Editing a minibinder against a Streptomyces sigma factor domain

The target is an RNA polymerase sigma factor 70 region 4 type 2 domain-containing protein from Streptomyces: MRNESRYIQYARARSLAPGAARGVVDSVLRALVDDWPRIIMSDRPASEAWRILTRRVAAARNSPPFRDDRGTDAVHRALEGQEADVFLLRYRMSLSLEETADLMGLEVPAVTVALRKGMSDLLDPQ

The starting binder is a 94-residue minibinder: MKKKKKKLSKEEREKEIKILKKFLRELLKMEENGDEDEGIEEIIEELEEIVSKMPPDVQERAEKLIKEAEEDGEGPIELLKEAVVIALLELMEQ

Predicted structure:
Amino acid sequence: MRNESRYIQYARARSLAPGAARGVVDSVLRALVDDWPRIIMSDRPASEAWRILTRRVAAARNSPPFRDDRGTDAVHRALEGQEADVFLLRYRMSLSLEETADLMGLEVPAVTVALRKGMSDLLDPQ
Amino acid sequence: MKKKKKKLSKEEREKEIKILKKFLRELLKMEENGDEDEGIEEIIEELEEIVSKMPPDVQERAEKLIKEAEEDGEGPIELLKEAVVIALLELMEQ
Repeated sequence: MRNESRYIQYARARSLAPGAARGVVDSVLRALVDDWPRIIMSDRPASEAWRILTRRVAAARNSPPFRDDRGTDAVHRALEGQEADVFLLRYRMSLSLEETADLMGLEVPAVTVALRKGMSDLLDPQ
Repeated sequence: MKKKKKKLSKEEREKEIKILKKFLRELLKMEENGDEDEGIEEIIEELEEIVSKMPPDVQERAEKLIKEAEEDGEGPIELLKEAVVIALLELMEQ
């Protein structure tokens, strides 16, 4: 499945080790299968899937085996939430605006707004 | 096999981050005003100097993104914003 490969790339870009990235994504795919009736009936199934992925990747990053800080994910240190994910997909994974939107379950204009806001937030961090 | 990136001193890295943030501010202002500014050439020259010090894989990633953006018809300000962001994120990763 094409999304599986991109999910693994995302987990690796979030600095999970290869085995951890595979394991997290496998667990996400199982959760999607187990909850498929609810997900397919939702307003935006891709957005639901994306939410499950990002939550499990974030949880895995808190695990001791993950503590390799060489690729410290500067994007998520500098930005939060949707902005950080859009920047990671766009600038670390080199996805197009449409590919980024499709993977996250967003519309292209929402991706563009997130990029513009993220650029402003890089200039005036909290 | 990728070539190892060279580490800048903390002082040099902070200086280049400030320069890149200055460029991003200028580019966002130009975009907001709808101007093509004569100052864009200076940004290009300084950005090229900064990027030339980066690892080859970072330079390749920036070139690929810029080429794809040019094929999609994006203008010079948008291309420069993307290059500045790539460079900025690289320095912040160090």

The binder's helix 4 lies across the target's V75, F87 and Y91, with the target's R90 and R92 alongside. Helix 3 also approaches the R90 to R92 stretch, while helix 1 meets the target's M119 and L123. Every structure and effect here comes from computer modelling, and none is measured. Each round edits the best design so far, called the parent, and is compared with it.

Round 1. How would you characterise the effect of L24I, L89Y and M92W on binding?

Prediction: strongly unfavourable. In helix 1, I24 keeps leucine's contacts with the target's M119 and L123. In helix 4, Y89 leaves the target's Y91 for L88 and R92, and W92 loses a hydrogen bond to the backbone of target R77. The two bulky rings may unseat this helix.

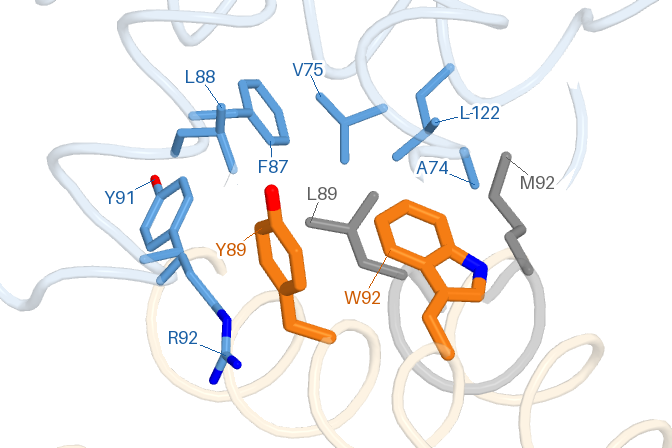
L89Y and M92W near target V75, Y91 and L122, with old side chains gray, new ones orange and target residues blue. Here and below, any dashes link polar atoms that lie close in one sampled model; a bond that most other predictions lack is treated as absent in the text.

Round 2. Suppose someone swaps in E82W and E93W, both in helix 4. Is that an upgrade?

Prediction: no, a large downgrade. The glutamates form salt bridges, E82 with the target's R90 and E93 with its R92. Tryptophans still touch the target but cannot pair with those charges, and the binder shifts position.

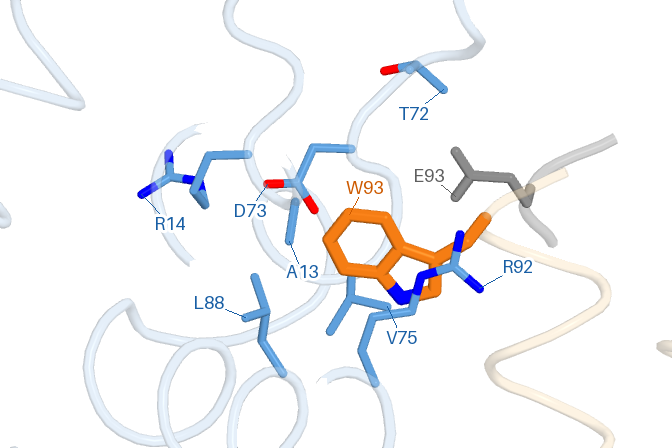
E93W near target V75, L88 and R92.

Round 3. In the model, do E82F and E93L tighten or loosen the complex?

Prediction: they loosen it greatly. F82 rests against the target's R90 and Y91, and L93 against its A74 and R92. Both salt bridges again disappear, along with E93's hydrogen bonds to the target backbone, and hydrophobic contact seems a poor substitute.

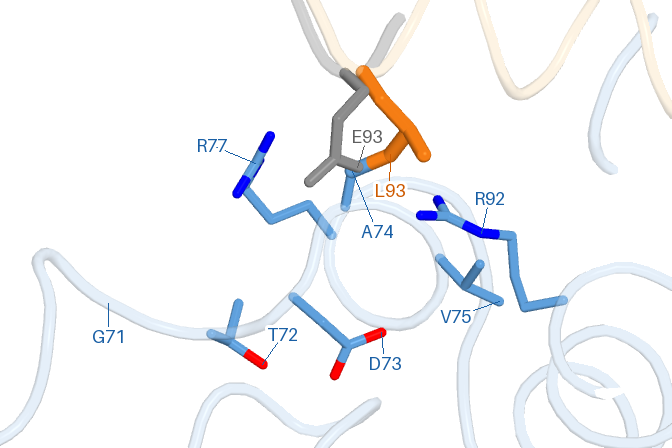
E93L near target D73, A74 and R92.

Round 4. What do K21M, V85M and M92L do to binding?

Prediction: binding suffers. M21 still meets the target's L123, and M85 still meets its F87, Y91 and M119. L92 gives up the hydrogen bond to target R77 and the contact with L122, while binder E82 slips off target Y91. The longer side chain at 85 may crowd that ring.

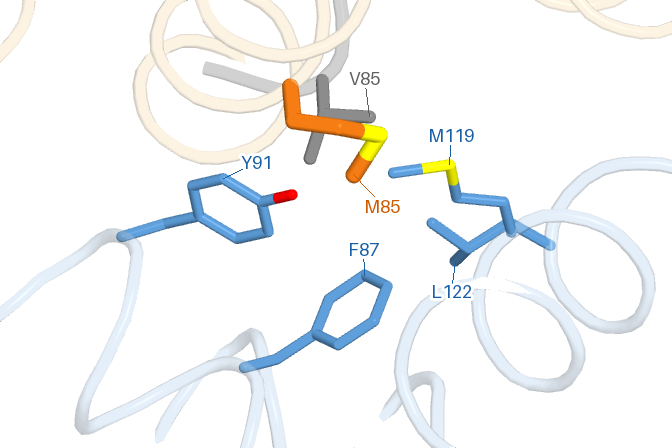
V85M near target F87, Y91 and M119.

Round 5. Would K21E, R25F and E93H be an upgrade?

Prediction: no, a steep downgrade. Both helix 1 replacements stay against the target's L123. H93, however, only grazes target G71 and R92, losing glutamate's salt bridge and hydrogen bonds without gaining useful packing.

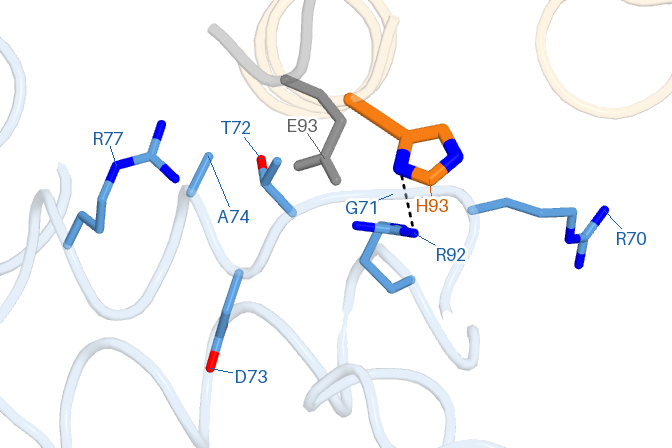
E93H near target G71, A74 and R92.

Round 6. Do R25W and L89N tighten or loosen the modelled complex?

Prediction: they loosen it sharply. W25 keeps arginine's contact with the target's L123. N89 retains target V75 but trades Y91 for R92, and binder L65 also loses that tyrosine. A polar amide probably suits this hydrophobic spot poorly.

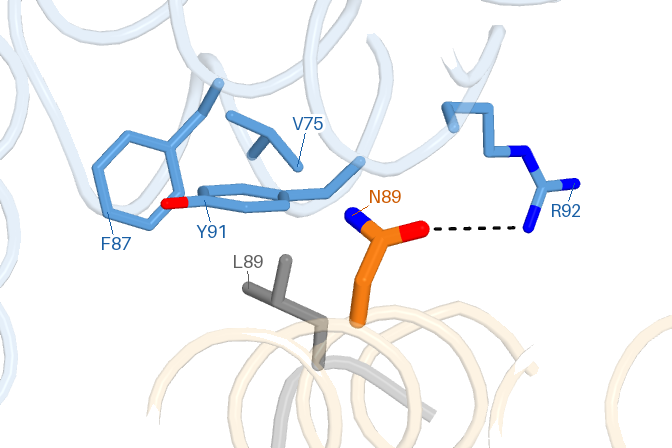
L89N near target V75, Y91 and R92.

Round 7. How would you characterise L28T, E82D and E93Y?

Prediction: neutral, with binding about the same. T28, in helix 1, lets go of the target's M119. D82 exchanges the salt bridge with target R90 for a hydrogen bond to Y91, while binder E74 pairs with that arginine instead. Y93 lies along target D73, A74, V75 and R92. So both original salt bridges can go, perhaps because other contacts compensate. The starting design remains the parent.

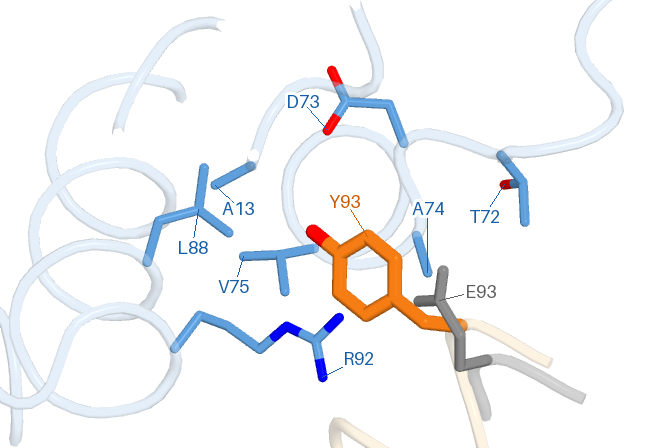
E93Y near target D73, A74, V75 and R92.

Round 8. Suppose helix 4 receives V85Y, L88F and E93D. Is that an upgrade?

Prediction: no, a large downgrade. The model cannot place this binder reliably, so its contacts are unknown. In the parent, V85 sits among the target's F87, Y91 and M119, and binder L88 skims target L122. Rings may not fit there, and a shorter acid at 93 may not reach target R92.

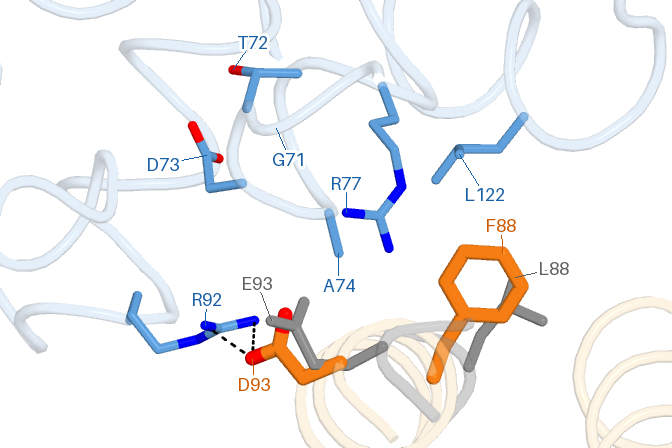
E93D and L88F near target A74, R92 and L122.

Round 9. In the model, do L24W and K81F tighten or loosen the complex?

Prediction: they loosen it greatly, leaving no dependable arrangement. Both original residues, in helices 1 and 4, touch the target's M119. Crowding by two aromatic rings is plausible, but no contacts can confirm it.

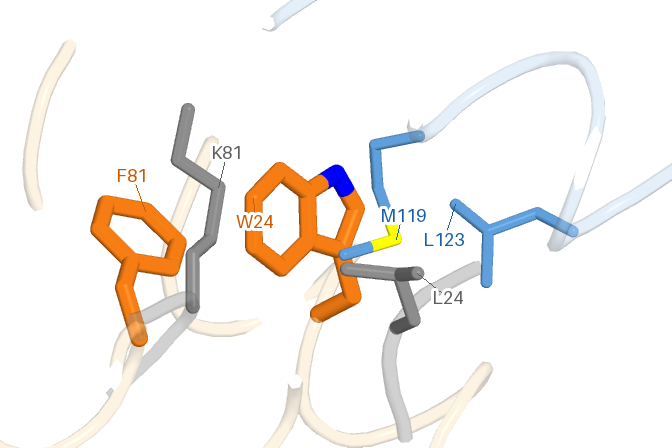
L24W and K81F near target M119 and L123.

Round 10. What is the effect of L24D and R25Y?

Prediction: strongly unfavourable, and the binder's placement is again uncertain. Both original residues lean on the target's L123, and L24 also covers M119. Aspartate would put a charge against these hydrophobic side chains, which is a likely cost.

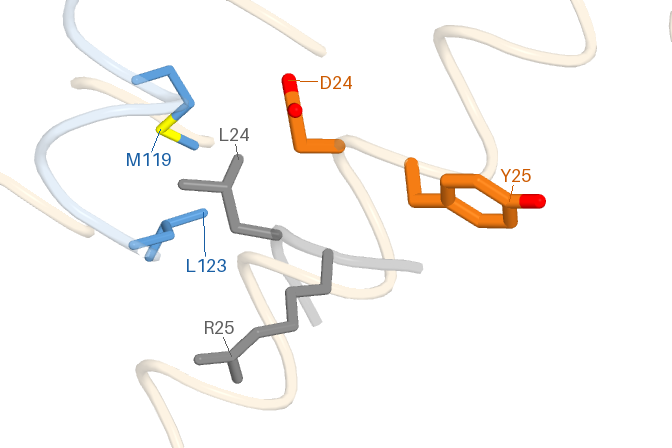
L24D and R25Y near target M119 and L123.

Round 11. Would E68D and I86V be an upgrade?

Prediction: yes, an upgrade. Position 68, in helix 3, has no lasting target contact either way, and the smaller V86 in helix 4 still touches target Y91. Elsewhere, binder R25 gains a hydrogen bond to the backbone of target L123, R61 to target S94, and E93 to target T72. Trimming may let the binder settle differently, though the edited residues' own contacts do not explain the gain. Both edits enter the parent.

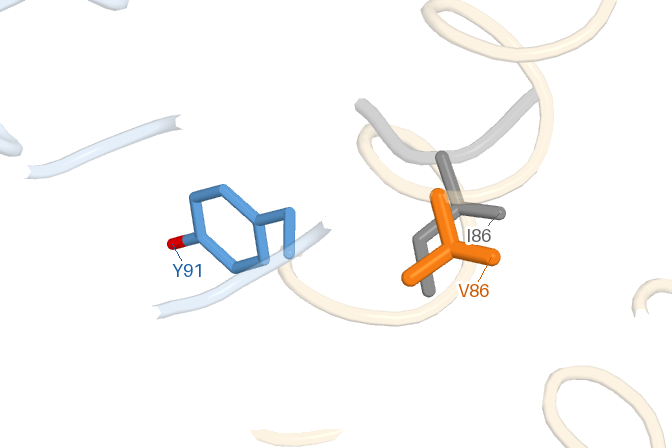
I86V beside target Y91.

Round 12. Do R61G and E90R tighten or loosen the modelled complex?

Prediction: they loosen it. From helix 3, R61 hydrogen-bonds to the target's S94 and to the backbone of its R90 and Y91. Glycine loses all of this and tends to destabilise helices. Binder position 90 makes no steady contact before or after, so R61G is the likelier cause.

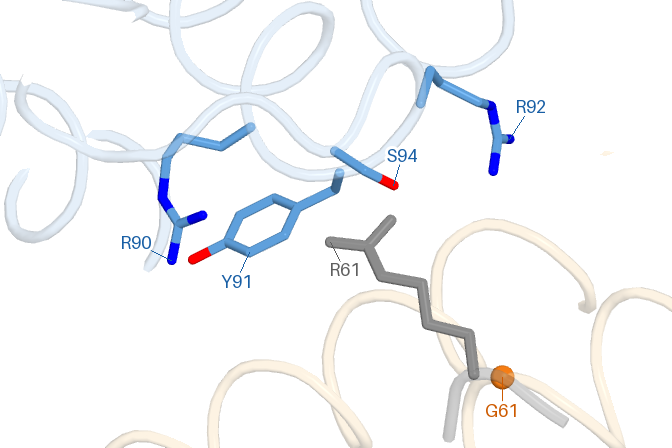
R61G near target R90, Y91 and S94.

Round 13. How would you characterise R61N, E82M and L89E?

Prediction: strongly unfavourable. N61 scarcely reaches the target's Y91, and M82 cannot pair with its R90. E89 leaves target Y91 and forms a salt bridge with R92, while binder E93 loses its own. The new charge seems merely to replace an existing pair, at the expense of hydrophobic packing.

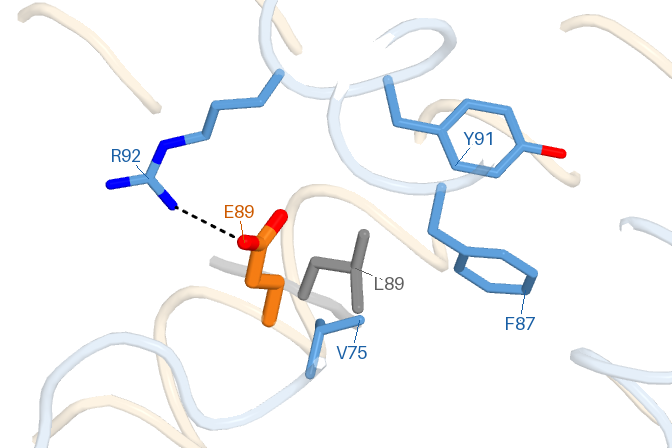
L89E near target V75, Y91 and R92.

Round 14. Suppose someone swaps in V85S and L89V. Is that an upgrade?

Prediction: yes, binding improves. S85 keeps the target's Y91 but releases F87, which V89 picks up while retaining V75 and Y91. Binder K64, in helix 3, gains a hydrogen bond to the backbone of target S94. Smaller side chains may let helix 4 nestle against the aromatic rings. Both edits are carried forward.

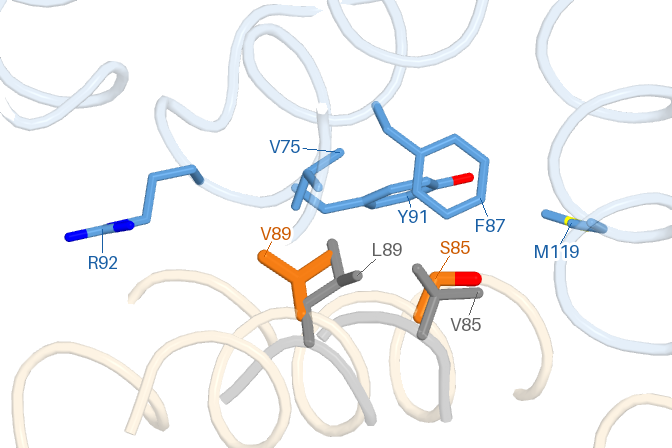
L89V and V85S near target V75, F87 and Y91.

Round 15. In the model, do L65V, E74F and M92L tighten or loosen the complex?

Prediction: they tighten it. V65, in helix 3, keeps the target's Y91 and S94 but leaves R90. In a binder loop, F74 reaches target L97, a hydrophobic contact the glutamate lacked. L92 touches the target more lightly than methionine did, and binder E82 gains a hydrogen bond to target Y91. M92L also appeared in round 4's setback, so its own effect is unclear. All three edits join the parent.

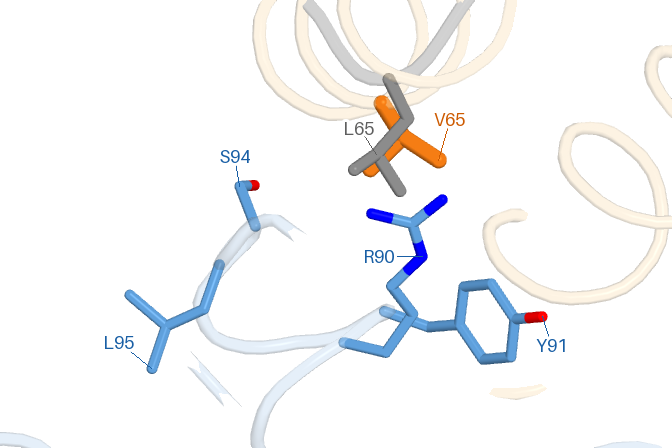
L65V near target R90, Y91 and S94.

Round 16. What do K21I, A69E and V89Y do to binding?

Prediction: binding suffers badly. I21 adds hydrophobic contact but loses the hydrogen bond K21 now makes to the backbone of target L122. E69, in helix 3, has no stable contact. Y89 loses target V75, and binder V65 comes away from target Y91 and S94. As in round 1, tyrosine may be too large at 89.

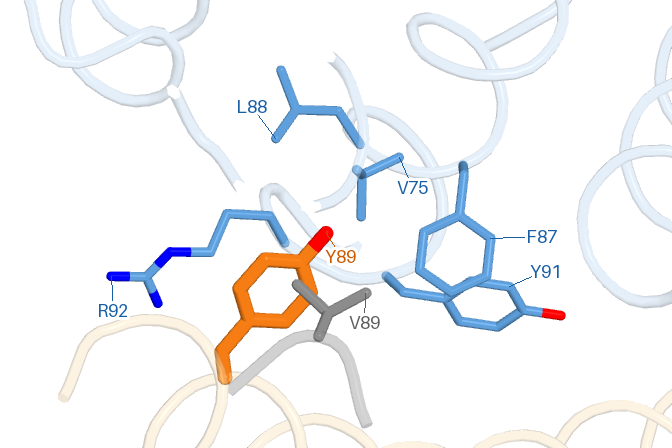
V89Y near target V75, F87 and Y91.

Round 17. Would L28V, E82D and E93R be an upgrade?

Prediction: no, a downgrade. V28 withdraws from the target's R116 and M119, and D82 keeps target Y91 but loses the salt bridge with R90. R93 faces the target's R92 with a like charge. Since round 7 tolerated D82 and a smaller residue at 28, that repulsion is a reasonable suspect.

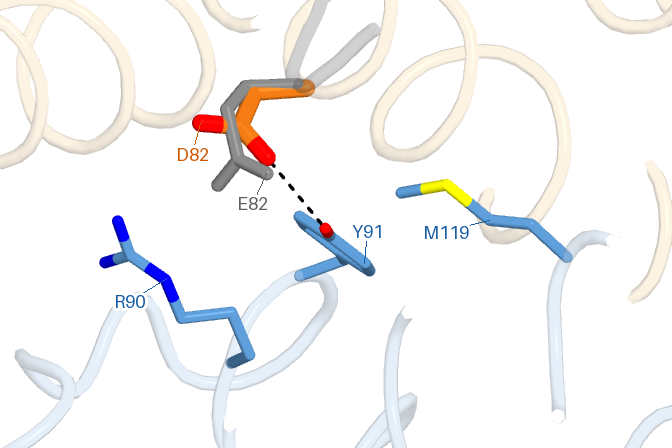
E82D near target R90 and Y91.

Round 18. Do E82P and L88D tighten or loosen the modelled complex?

Prediction: they loosen it severely, and no trustworthy placement emerges. Proline cannot reproduce E82's bonds to the target's R90 and Y91, and may kink helix 4. D88 puts a charge where leucine brushed target L122.

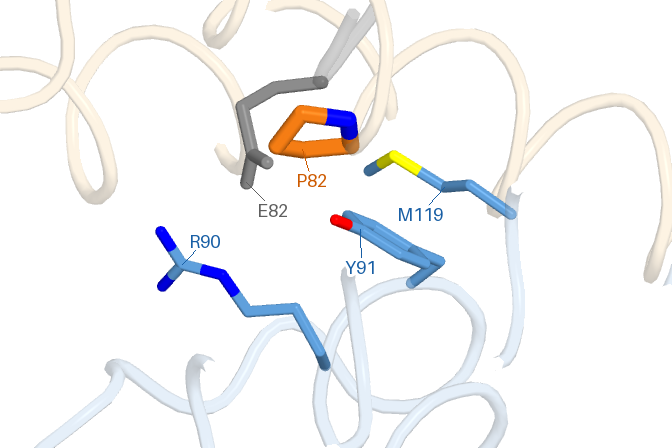
E82P, overlaid on the parent's pose, near target R90 and Y91.

The best design comes from round 15 and combines L65V, E68D, E74F, V85S, I86V, L89V and M92L. It is confidently placed and predicted to bind far better than the start.

Its sequence is: MKKKKKKLSKEEREKEIKILKKFLRELLKMEENGDEDEGIEEIIEELEEIVSKMPPDVQERAEKVIKDAEEDGFGPIELLKEAVSVALVELLEQ

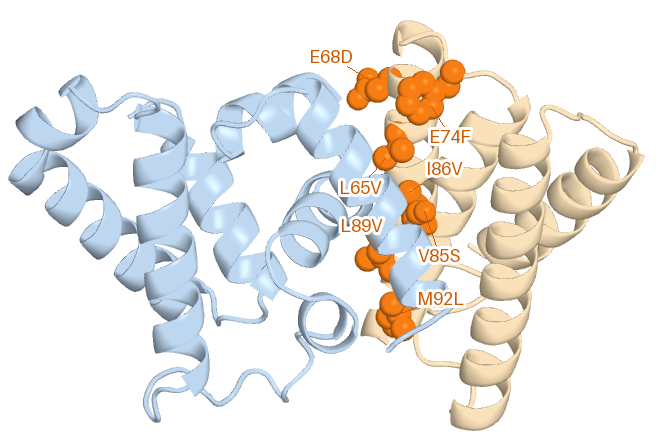
The whole final complex, with the target pale blue, the binder pale orange and side chains that differ from the start as orange spheres.

What, then, does this target want? Edits always came in groups, so single-position preferences are inferences. The predictions favour compact side chains against the target's V75, F87 and Y91: valine at binder positions 65, 86 and 89, and serine at 85. Larger residues at 85, and tyrosine, asparagine or glutamate at 89, appear only in designs that fared worse.

Around that centre, the predictions favour binder E82 and E93 opposite the target's R90 and R92, although aspartate at 82 and tyrosine at 93 were tolerated in one combination. Binder R61 and K64 supply long, polar side chains that reach the target backbone, and F74 adds hydrophobic contact with target L97. At the target's M119 to L123 patch, the model favours leucines at binder positions 24 and 28, with K21 and R25 providing both packing and hydrogen bonds. It argues against bulk or charge at 24, a positive charge at 93, and proline within helix 4.